# Reshaping a minibinder against a Schistosoma EH domain binding protein

The starting design is a 75-residue helical minibinder that lays its first two helices against a largely helical surface of EH domain binding protein, variant 2, from Schistosoma.

Target sequence (possibly a single domain): MAYEPGTALEEELLRRWFILVNKKNALIHRGFQLSIMEKEDDLKKKMKMLQDELRSILSVEDYLKTDNDRRREDLLLQDLVRLVNERDDIIQELDLHEKVLAEELELEQNAGYMSYGRRRIDKSCVLQ

Starting design: PLSSAERALRLARALFKEAKRLKNPKIARELLRLALIFVDRAEEQAEGEGDEEAEEEVDELLEEIMKAFERLRNR

Computed backbone of the complex, before any changes:
């Protein structure tokens, strides 16, 4: 079968290619999303461990606390603050990623609608 | 050296300060809940020590934390 631009075969191959590209992009996005969620979950678990340790130290009566205990309290607080900020940062990363993806999808749909949809509809009407 | 009540208050204030900086309201609420645990500990210590000044500081900080919870309710 001879290849000609604008043929039904070309249009079908372009449609299949578009579908595959969209599936690939969706999988890439899902992979990034899952990666961030796993990292956030790990940080959440680490924070829980630090919170529990800090609560344990605070349960000790003050007259029983050593200078090492008080130093440990300060270090645990510093670690909690660091982890909290890291969690906040990676969720912002995910939110930004989703916003950029939504903007790309909107631009893709508008461009594809104007180019793909108009060409296909116009060609179908003319060729039919 | 800081008393036990003042120590607990310092920890609660540090957590409260960080919670106000956070952009994610779910994480901010988690940190405010932790700050409340230290406020409660500070109250116990201040009462046991008879430290009326620390008790006033506990009440003030608790009010500020509750205001922060209310502000997060709308986000």
């Amino acid at each position: 079968m001879a290849y000609e631009p604008g043929t039904a075969l070309e249009e079908e191959l372009l449609r299949r290619w578009f579908i595959l590209v969209n599936k690939k992009n969706a999988l890439i996005h899902r992979g990034f999303q899952l990666s961030i969620m796993e990292k956030e979950d790990d940080l959440k678990k680490k924070m829980k461990m630090l919170q529990d340790e800090l609560r344990s130290i605070l349960s000790v009566e003050d007259y029983l606390k050593t200078d090492n205990d008080r130093r440990r309290e300060d270090l645990l607080l510093q670690d909690l603050v660091r982890l909290v900020n890291e969690r906040d940062d990676i969720i912002q990363e995910l939110d930004l990623h989703e916003k950029v993806l939504a903007e790309e999808l909107e631009l893709e749909q508008n461009a594809g609608y104007m180019s793909y949809g108009r060409r296909r509809i116009d060609k179908s009407c003319v060729l039919q | 050296p800081l008393s036990s009540a003042e120590r607990a208050l310092r920890l609660a204030r540090a957590l409260f300060k960080e919670a106000k900086r956070l952009k994610n309201p779910k994480i901010a609420r988690e940190l405010l809940r932790l700050a409340l645990i230290f406020v409660d500990r500070a109250e116990e210590q201040a009462e046991g020590e008879g430290d009326e000044e620390a008790e006033e500081e506990v009440d003030e900080l608790l009010e500020e934390i509750m205001k922060a919870f209310e502000r997060l309710r709308n986000r």

The binder's first helix covers the target's Leu77 and Val81 and forms salt bridges to its Glu73 and Asp74. The following loop hydrogen-bonds to the target's Asp88, and the second helix runs back past the target's Arg87, Val84, Gln51, Leu54 and Leu58.

All structures here are computed, as is every verdict on whether binding improves, suffers or holds. Each trial mutates the working design, the best binder so far.

## The two contact helices

The first trial is p.Ser4His/p.Leu31Arg. Ser4 sits against the target's Asp62, and Leu31 against its Val84. The variant ranks far worse, and the model cannot place it reliably. Arginine is probably a poor partner for a nonpolar valine, and histidine may crowd the helix tip, but the two effects cannot be separated.

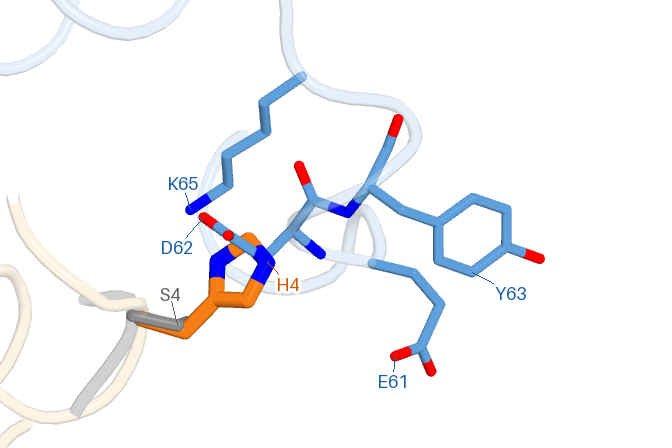
p.Ser4His laid onto the earlier design's pose near target Glu61, Asp62, Tyr63 and Lys65, with the old side chain gray, the new one orange and target residues blue. These views use one predicted model apiece and draw its polar contacts as dashes; the text goes by what most predictions agree on, which may be fewer bonds.

In p.Arg10Gln/p.Glu30Pro, both original residues form salt bridges, Arg10 with the target's Asp74 and Glu30 with its Arg87. The predicted effect is negative, and no dependable pose emerges. Losing these charges could contribute, as could proline's tendency to disrupt a helix.

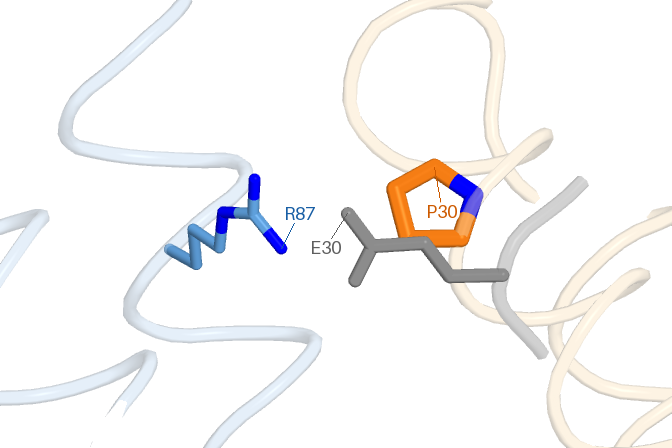
p.Glu30Pro beside target Arg87.

Next, p.Glu30Trp/p.Leu34Ile replaces the same glutamate along with a leucine touching the target's Gln51. The ranking is about the same, so the starting design stays. Trp30 spreads over the target's Met47, Gln51, Leu80 and Val84, while Ile34 meets its Gln51 and Leu80. The added nonpolar contact may offset the missing salt bridge.

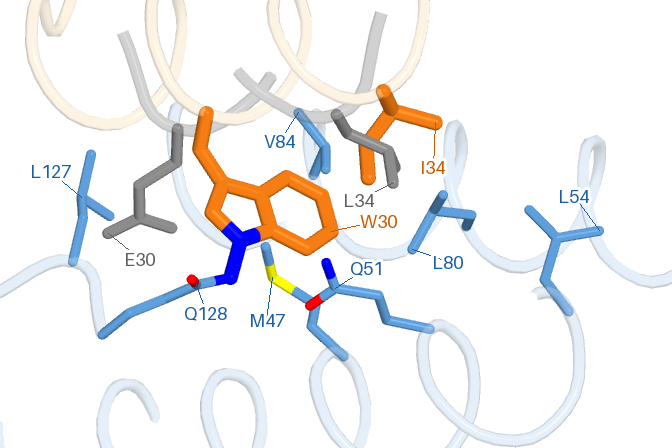
p.Glu30Trp/p.Leu34Ile with target residues including Met47, Gln51, Leu80 and Val84.

Ala14 rests on the target's Leu77, and p.Ala14Glu gives it a longer, charged side chain. Predicted binding is essentially unchanged, and the mutation is not kept. Glu14 still touches that leucine, perhaps using its carbon stem while the charge stays in water.

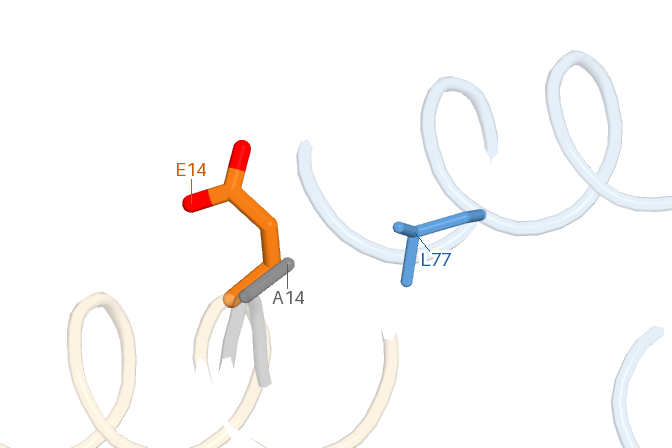
p.Ala14Glu beside target Leu77.

With p.Leu11Phe/p.Glu30Ala, the trial alters another contact with the target's Leu77 and the salt bridge to its Arg87. This variant is less likely to bind, by the model, and its placement is uncertain. Phenylalanine may be too bulky here, and alanine offers little in exchange for the bridge.

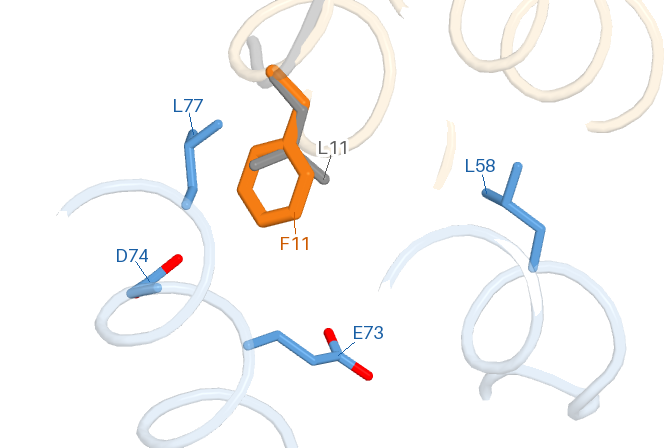
p.Leu11Phe among target Leu58, Glu73, Asp74 and Leu77.

## Around the target's Leu58 and Asp62

The pair p.Arg41Leu/p.Glu49Arg lies on the second helix. Arg41 hydrogen-bonds to the backbone of the target's Leu58, while Glu49 has no lasting contact. The variant is predicted to bind far better and becomes the working design. Leu41 nestles against the target's Leu58, and Arg49 forms a salt bridge with its Asp62. The binder's Ser4 also gains hydrogen bonds to target Asp62 and Lys65. Both mutations plausibly suit their surroundings, one nonpolar and one acidic, though neither is tested alone.

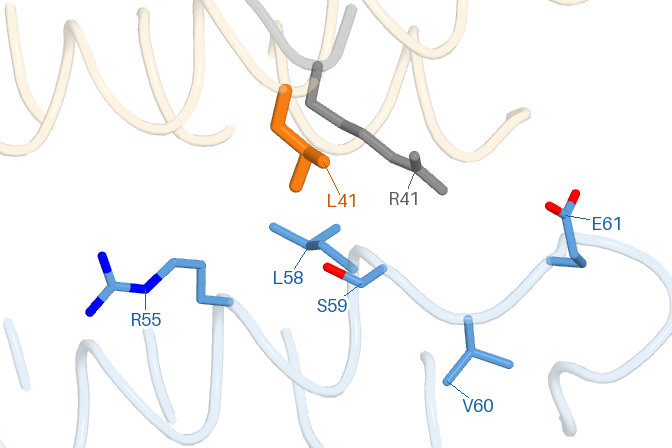
p.Arg41Leu near target Arg55, Leu58, Ser59, Val60 and Glu61.

Then p.Ser4Gln lengthens the serine that makes those hydrogen bonds. It ranks worse. Gln4 reaches the backbone of the target's Leu58, while the binder's Arg7 trades its salt bridge with target Asp74 for one with Asp62 and loses its bond to the Arg70 backbone. The longer side chain seems to rearrange the neighboring polar network at some cost.

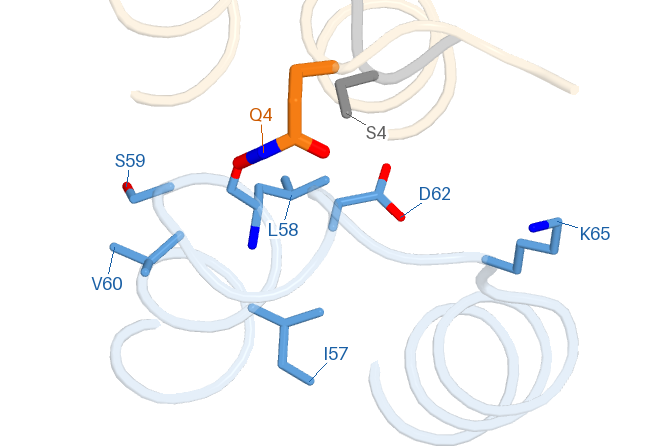
p.Ser4Gln near target Leu58, Ser59, Val60, Asp62 and Lys65.

## The loops and the target's Leu77 patch

In p.Ser3Asn/p.Leu22Phe, Ser3 only grazes the target's Asp62, while Leu22, in the loop between the helices, leans on its Asp88. The predicted effect is strongly negative, with no trustworthy pose. A rigid ring may fit the loop badly, though the asparagine could share the blame.

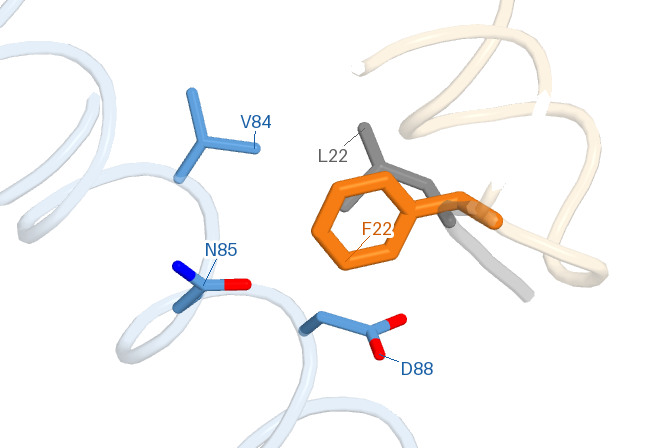
p.Leu22Phe near target Val84, Asn85 and Asp88.

The mutation p.Ala14Val revisits the alanine lying on the target's Leu77. The variant is more likely to bind, by the model, and is carried forward. Val14 keeps the same partner, so the gain may come from filling the space more snugly without the charge that glutamate brought.

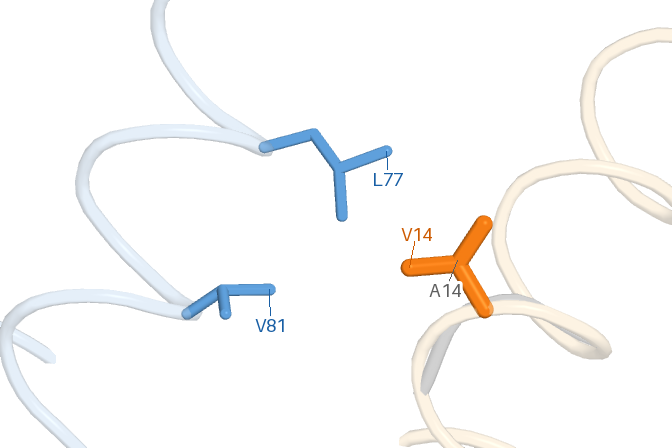
p.Ala14Val beside target Leu77 and Val81.

Two side chains shrink in p.Leu15Val/p.Ile37Val: Leu15, which touches the target's Leu77, and Ile37, which touches its Arg55. This pair is predicted to bind far worse. Val37 keeps its contact, but Val15 hardly reaches the target's Leu77, and the binder's Phe38 loses touch with target Arg55. Looser packing is a plausible cause, with neither mutation isolated.

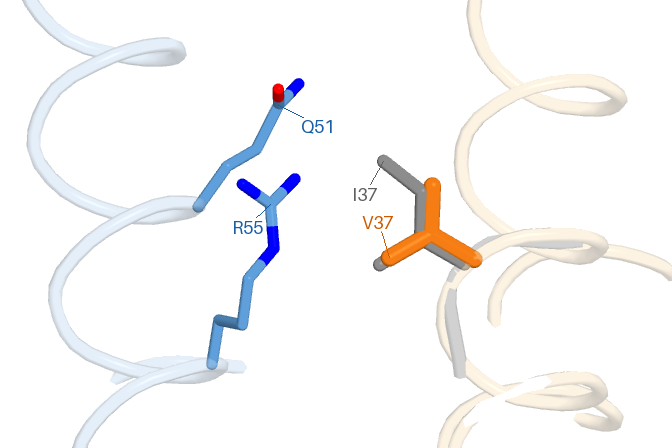
p.Ile37Val near target Gln51 and Arg55.

On its own, p.Leu22Ala trims the loop leucine that lies against the target's Asp88. The design ranks far worse. Ala22 scarcely meets the aspartate, and the binder's Leu15 shifts from target Leu77 to Leu80. Leucine's bulk probably helps seat both the loop and the adjoining helix.

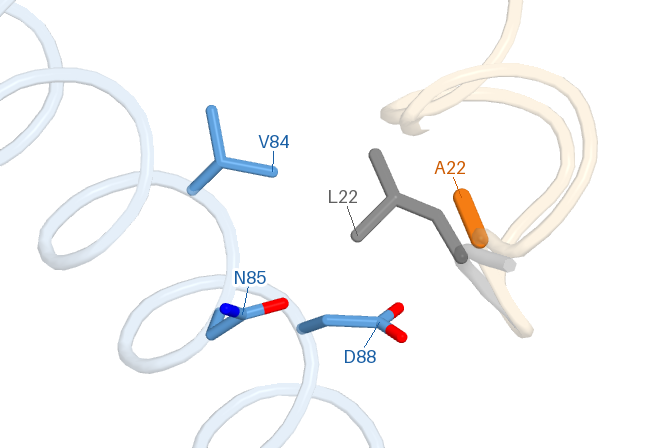
p.Leu22Ala near target Val84, Asn85 and Asp88.

Polar replacements come with p.Ser3Glu/p.Leu22Gln, at the serine skirting the target's Asp62 and the leucine on its Asp88. Binding is much less likely, by the model, which finds no convincing arrangement. Glu3 may repel the nearby aspartate, but the poor showing of phenylalanine, alanine and glutamine suggests that position 22 needs both leucine's shape and its nonpolar character.

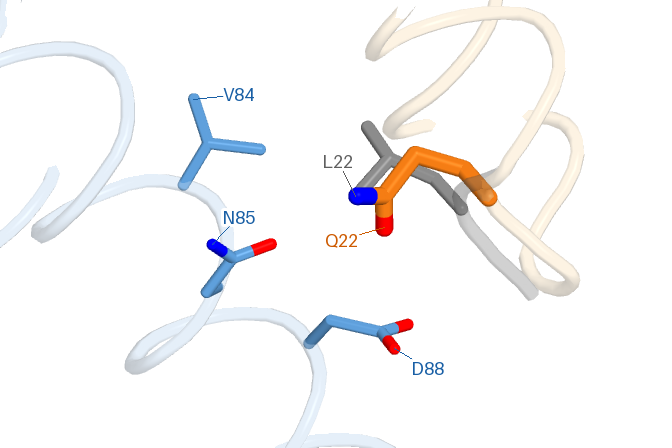
p.Leu22Gln near target Val84, Asn85 and Asp88.

In p.Lys23Tyr/p.Leu31Thr, Lys23 hydrogen-bonds to the target's Gln92 and, through its own backbone, to target Asp88, while Leu31 covers target Val84. The predicted effect is neutral, and neither mutation is adopted. Tyr23 retains the backbone bond, lies along the target's Gln92 and hydrogen-bonds to its Asp95. Thr31 still touches the valine. Preserving these contacts may be enough to hold the ranking.

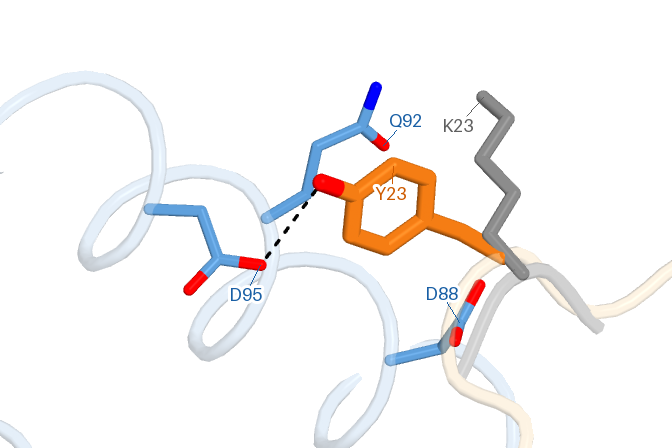
p.Lys23Tyr beside target Asp88, Gln92 and Asp95.

## The binder's N-terminus and the target's Gln51–Asp62 stretch

The trial p.Ser3Thr/p.Ser4Gln changes both serines by the target's Asp62, which Ser3 brushes and Ser4 hydrogen-bonds. It is predicted to bind worse. Thr3 makes no persistent contact, and Gln4 bonds to the backbone of target Leu58 and Val60. The binder's Arg49 loses its bridge to target Asp62, and its Gln45 loses a bond to the target's Leu58 backbone. Again, glutamine's new bonds appear to come at its neighbors' expense.

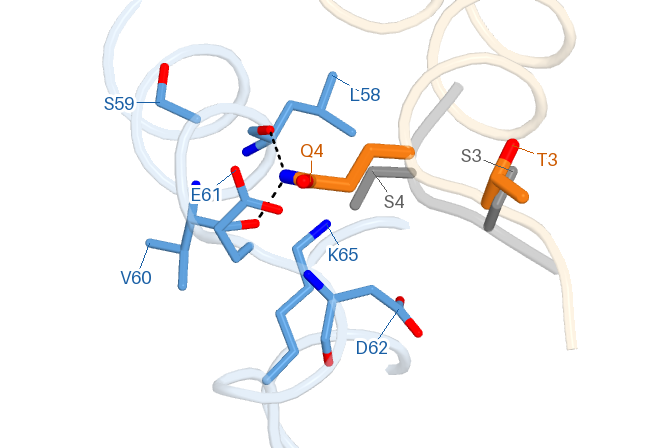
p.Ser3Thr/p.Ser4Gln near target residues Leu58 through Asp62, and Lys65.

With p.Leu11Val/p.Ile37Asp, the positions are Leu11, now touching the target's Leu54, Leu58 and Leu77, and Ile37, against its Arg55. The variant ranks better and takes over as the working design. Val11 keeps all those leucine contacts, and Asp37 hydrogen-bonds through its backbone to the arginine. The binder's Leu41 now reaches target Arg55 too, and its Ser4 bonds to the target's Val60 backbone. A smaller residue at 11 may let the helices settle closer. An acid near arginine could also help, although no salt bridge appears.

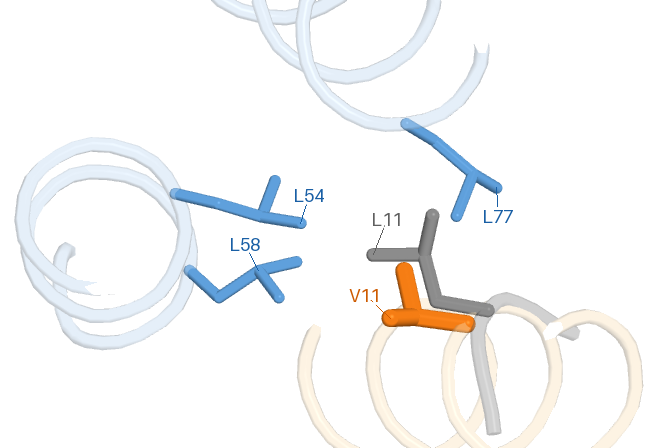
p.Leu11Val among target Leu54, Leu58 and Leu77.

Next comes p.Ser3Arg/p.Lys23Tyr, changing the serine at the fringe of the target's Asp62 and the lysine bonded to its Asp88 and Gln92. The variant ranks about level and is set aside. Arg3 remains marginal, while Tyr23 again keeps the backbone bond and reaches the target's Asp95. Position 23 probably tolerates the swap because that backbone bond does not require lysine.

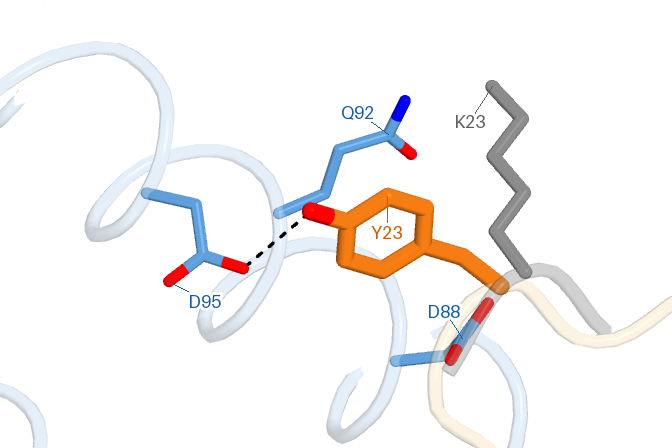
p.Lys23Tyr with target Asp88, Gln92 and Asp95.

The pair p.Ser3Thr/p.Ser4Gln returns on the updated working design, where Ser3 still skims the target's Asp62 and Ser4 bonds to its Val60 and Asp62. This time predicted binding holds about steady, and the serines stay. Gln4 bonds to the target backbone from Leu58 to Val60 and keeps its own backbone bond to Asp62. The binder's Arg7 gains a bridge to target Asp62 but leaves Arg70. Glutamine's cost apparently depends on the surrounding design, though the contacts do not fully explain why.

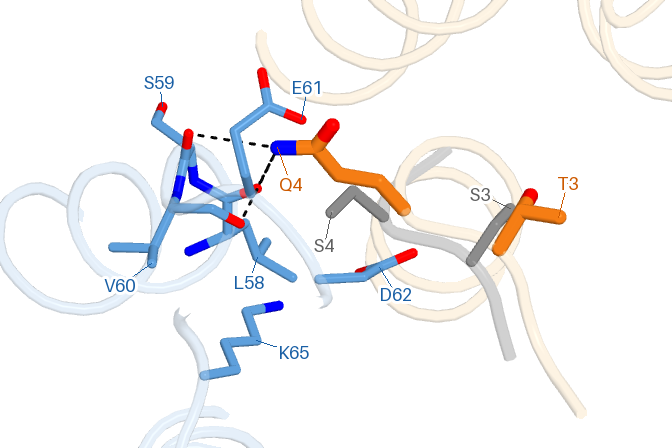
p.Ser3Thr/p.Ser4Gln beside target Leu58, Ser59, Val60, Glu61, Asp62 and Lys65.

In p.Leu34Ile/p.Arg71Ile, Leu34 touches the target's Gln51, while Arg71, on the third helix, has no regular target partner. The predicted effect is negligible, so the working design stands. Ile34 keeps the glutamine contact and Ile71 stays out of the interface, consistent with a conservative swap paired with a remote one.

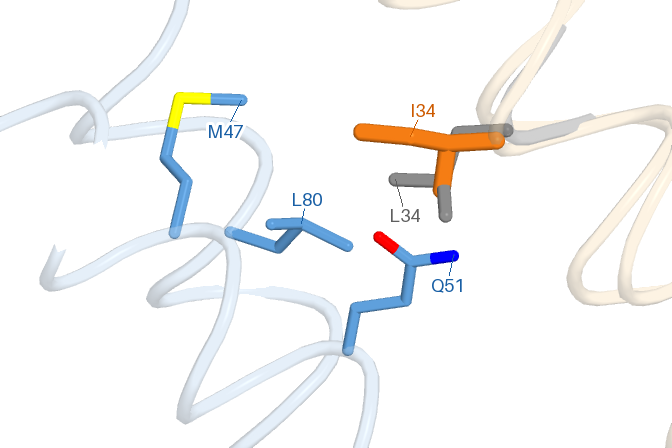
p.Leu34Ile near target Met47, Gln51 and Leu80.

## The complete interface

The best design carries p.Leu11Val/p.Ala14Val/p.Ile37Asp/p.Arg41Leu/p.Glu49Arg. It ranks far better than the start, and the model is confident of its interface.

Final design: PLSSAERALRVARVLFKEAKRLKNPKIARELLRLALDFVDLAEEQAEGRGDEEAEEEVDELLEEIMKAFERLRNR

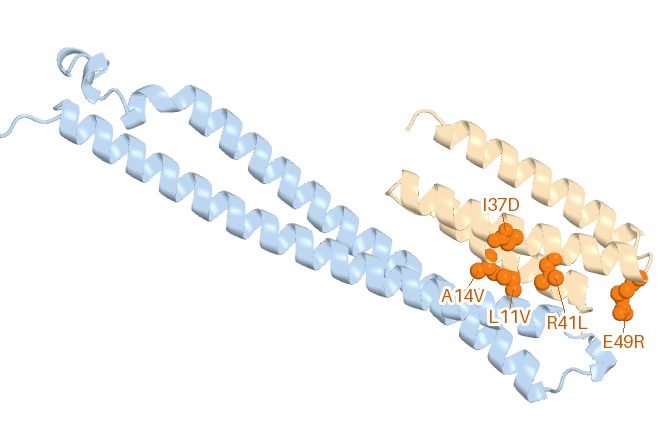
The final complex, with the target pale blue, the binder pale orange and side chains that differ from the start as orange spheres.

The predictions favor a closely fitted nonpolar center over the target's Leu54, Leu58 and Leu77, supplied by the binder's Val11, Val14, Leu15, Phe38 and Leu41. Of the retained mutations, only valine at 14 shows its benefit alone. In the binder's loop, they favor leucine at 22, with the backbone of 23 and 24 bonded to the target's Asp88.

Around that center, the favored design matches charges: binder Arg7 with target Glu73 and Asp74, Arg10 with Asp74, Glu30 with Arg87, and Arg49 with the acidic loop, where its partner is now Glu61. The binder's Asp37 sits by target Arg55, and a small hydrogen-bonding serine is the safest choice at position 4. Binder positions 23 and 34 appear to allow some variety, as does 30 with tryptophan.

The predictions argue most directly against shrinking Leu22, and offer no reason to lengthen Ser4. On the weaker evidence of paired mutations, they also discourage phenylalanine or glutamine at 22, phenylalanine at 11, a shorter residue at 15, proline at 30 and arginine at 31.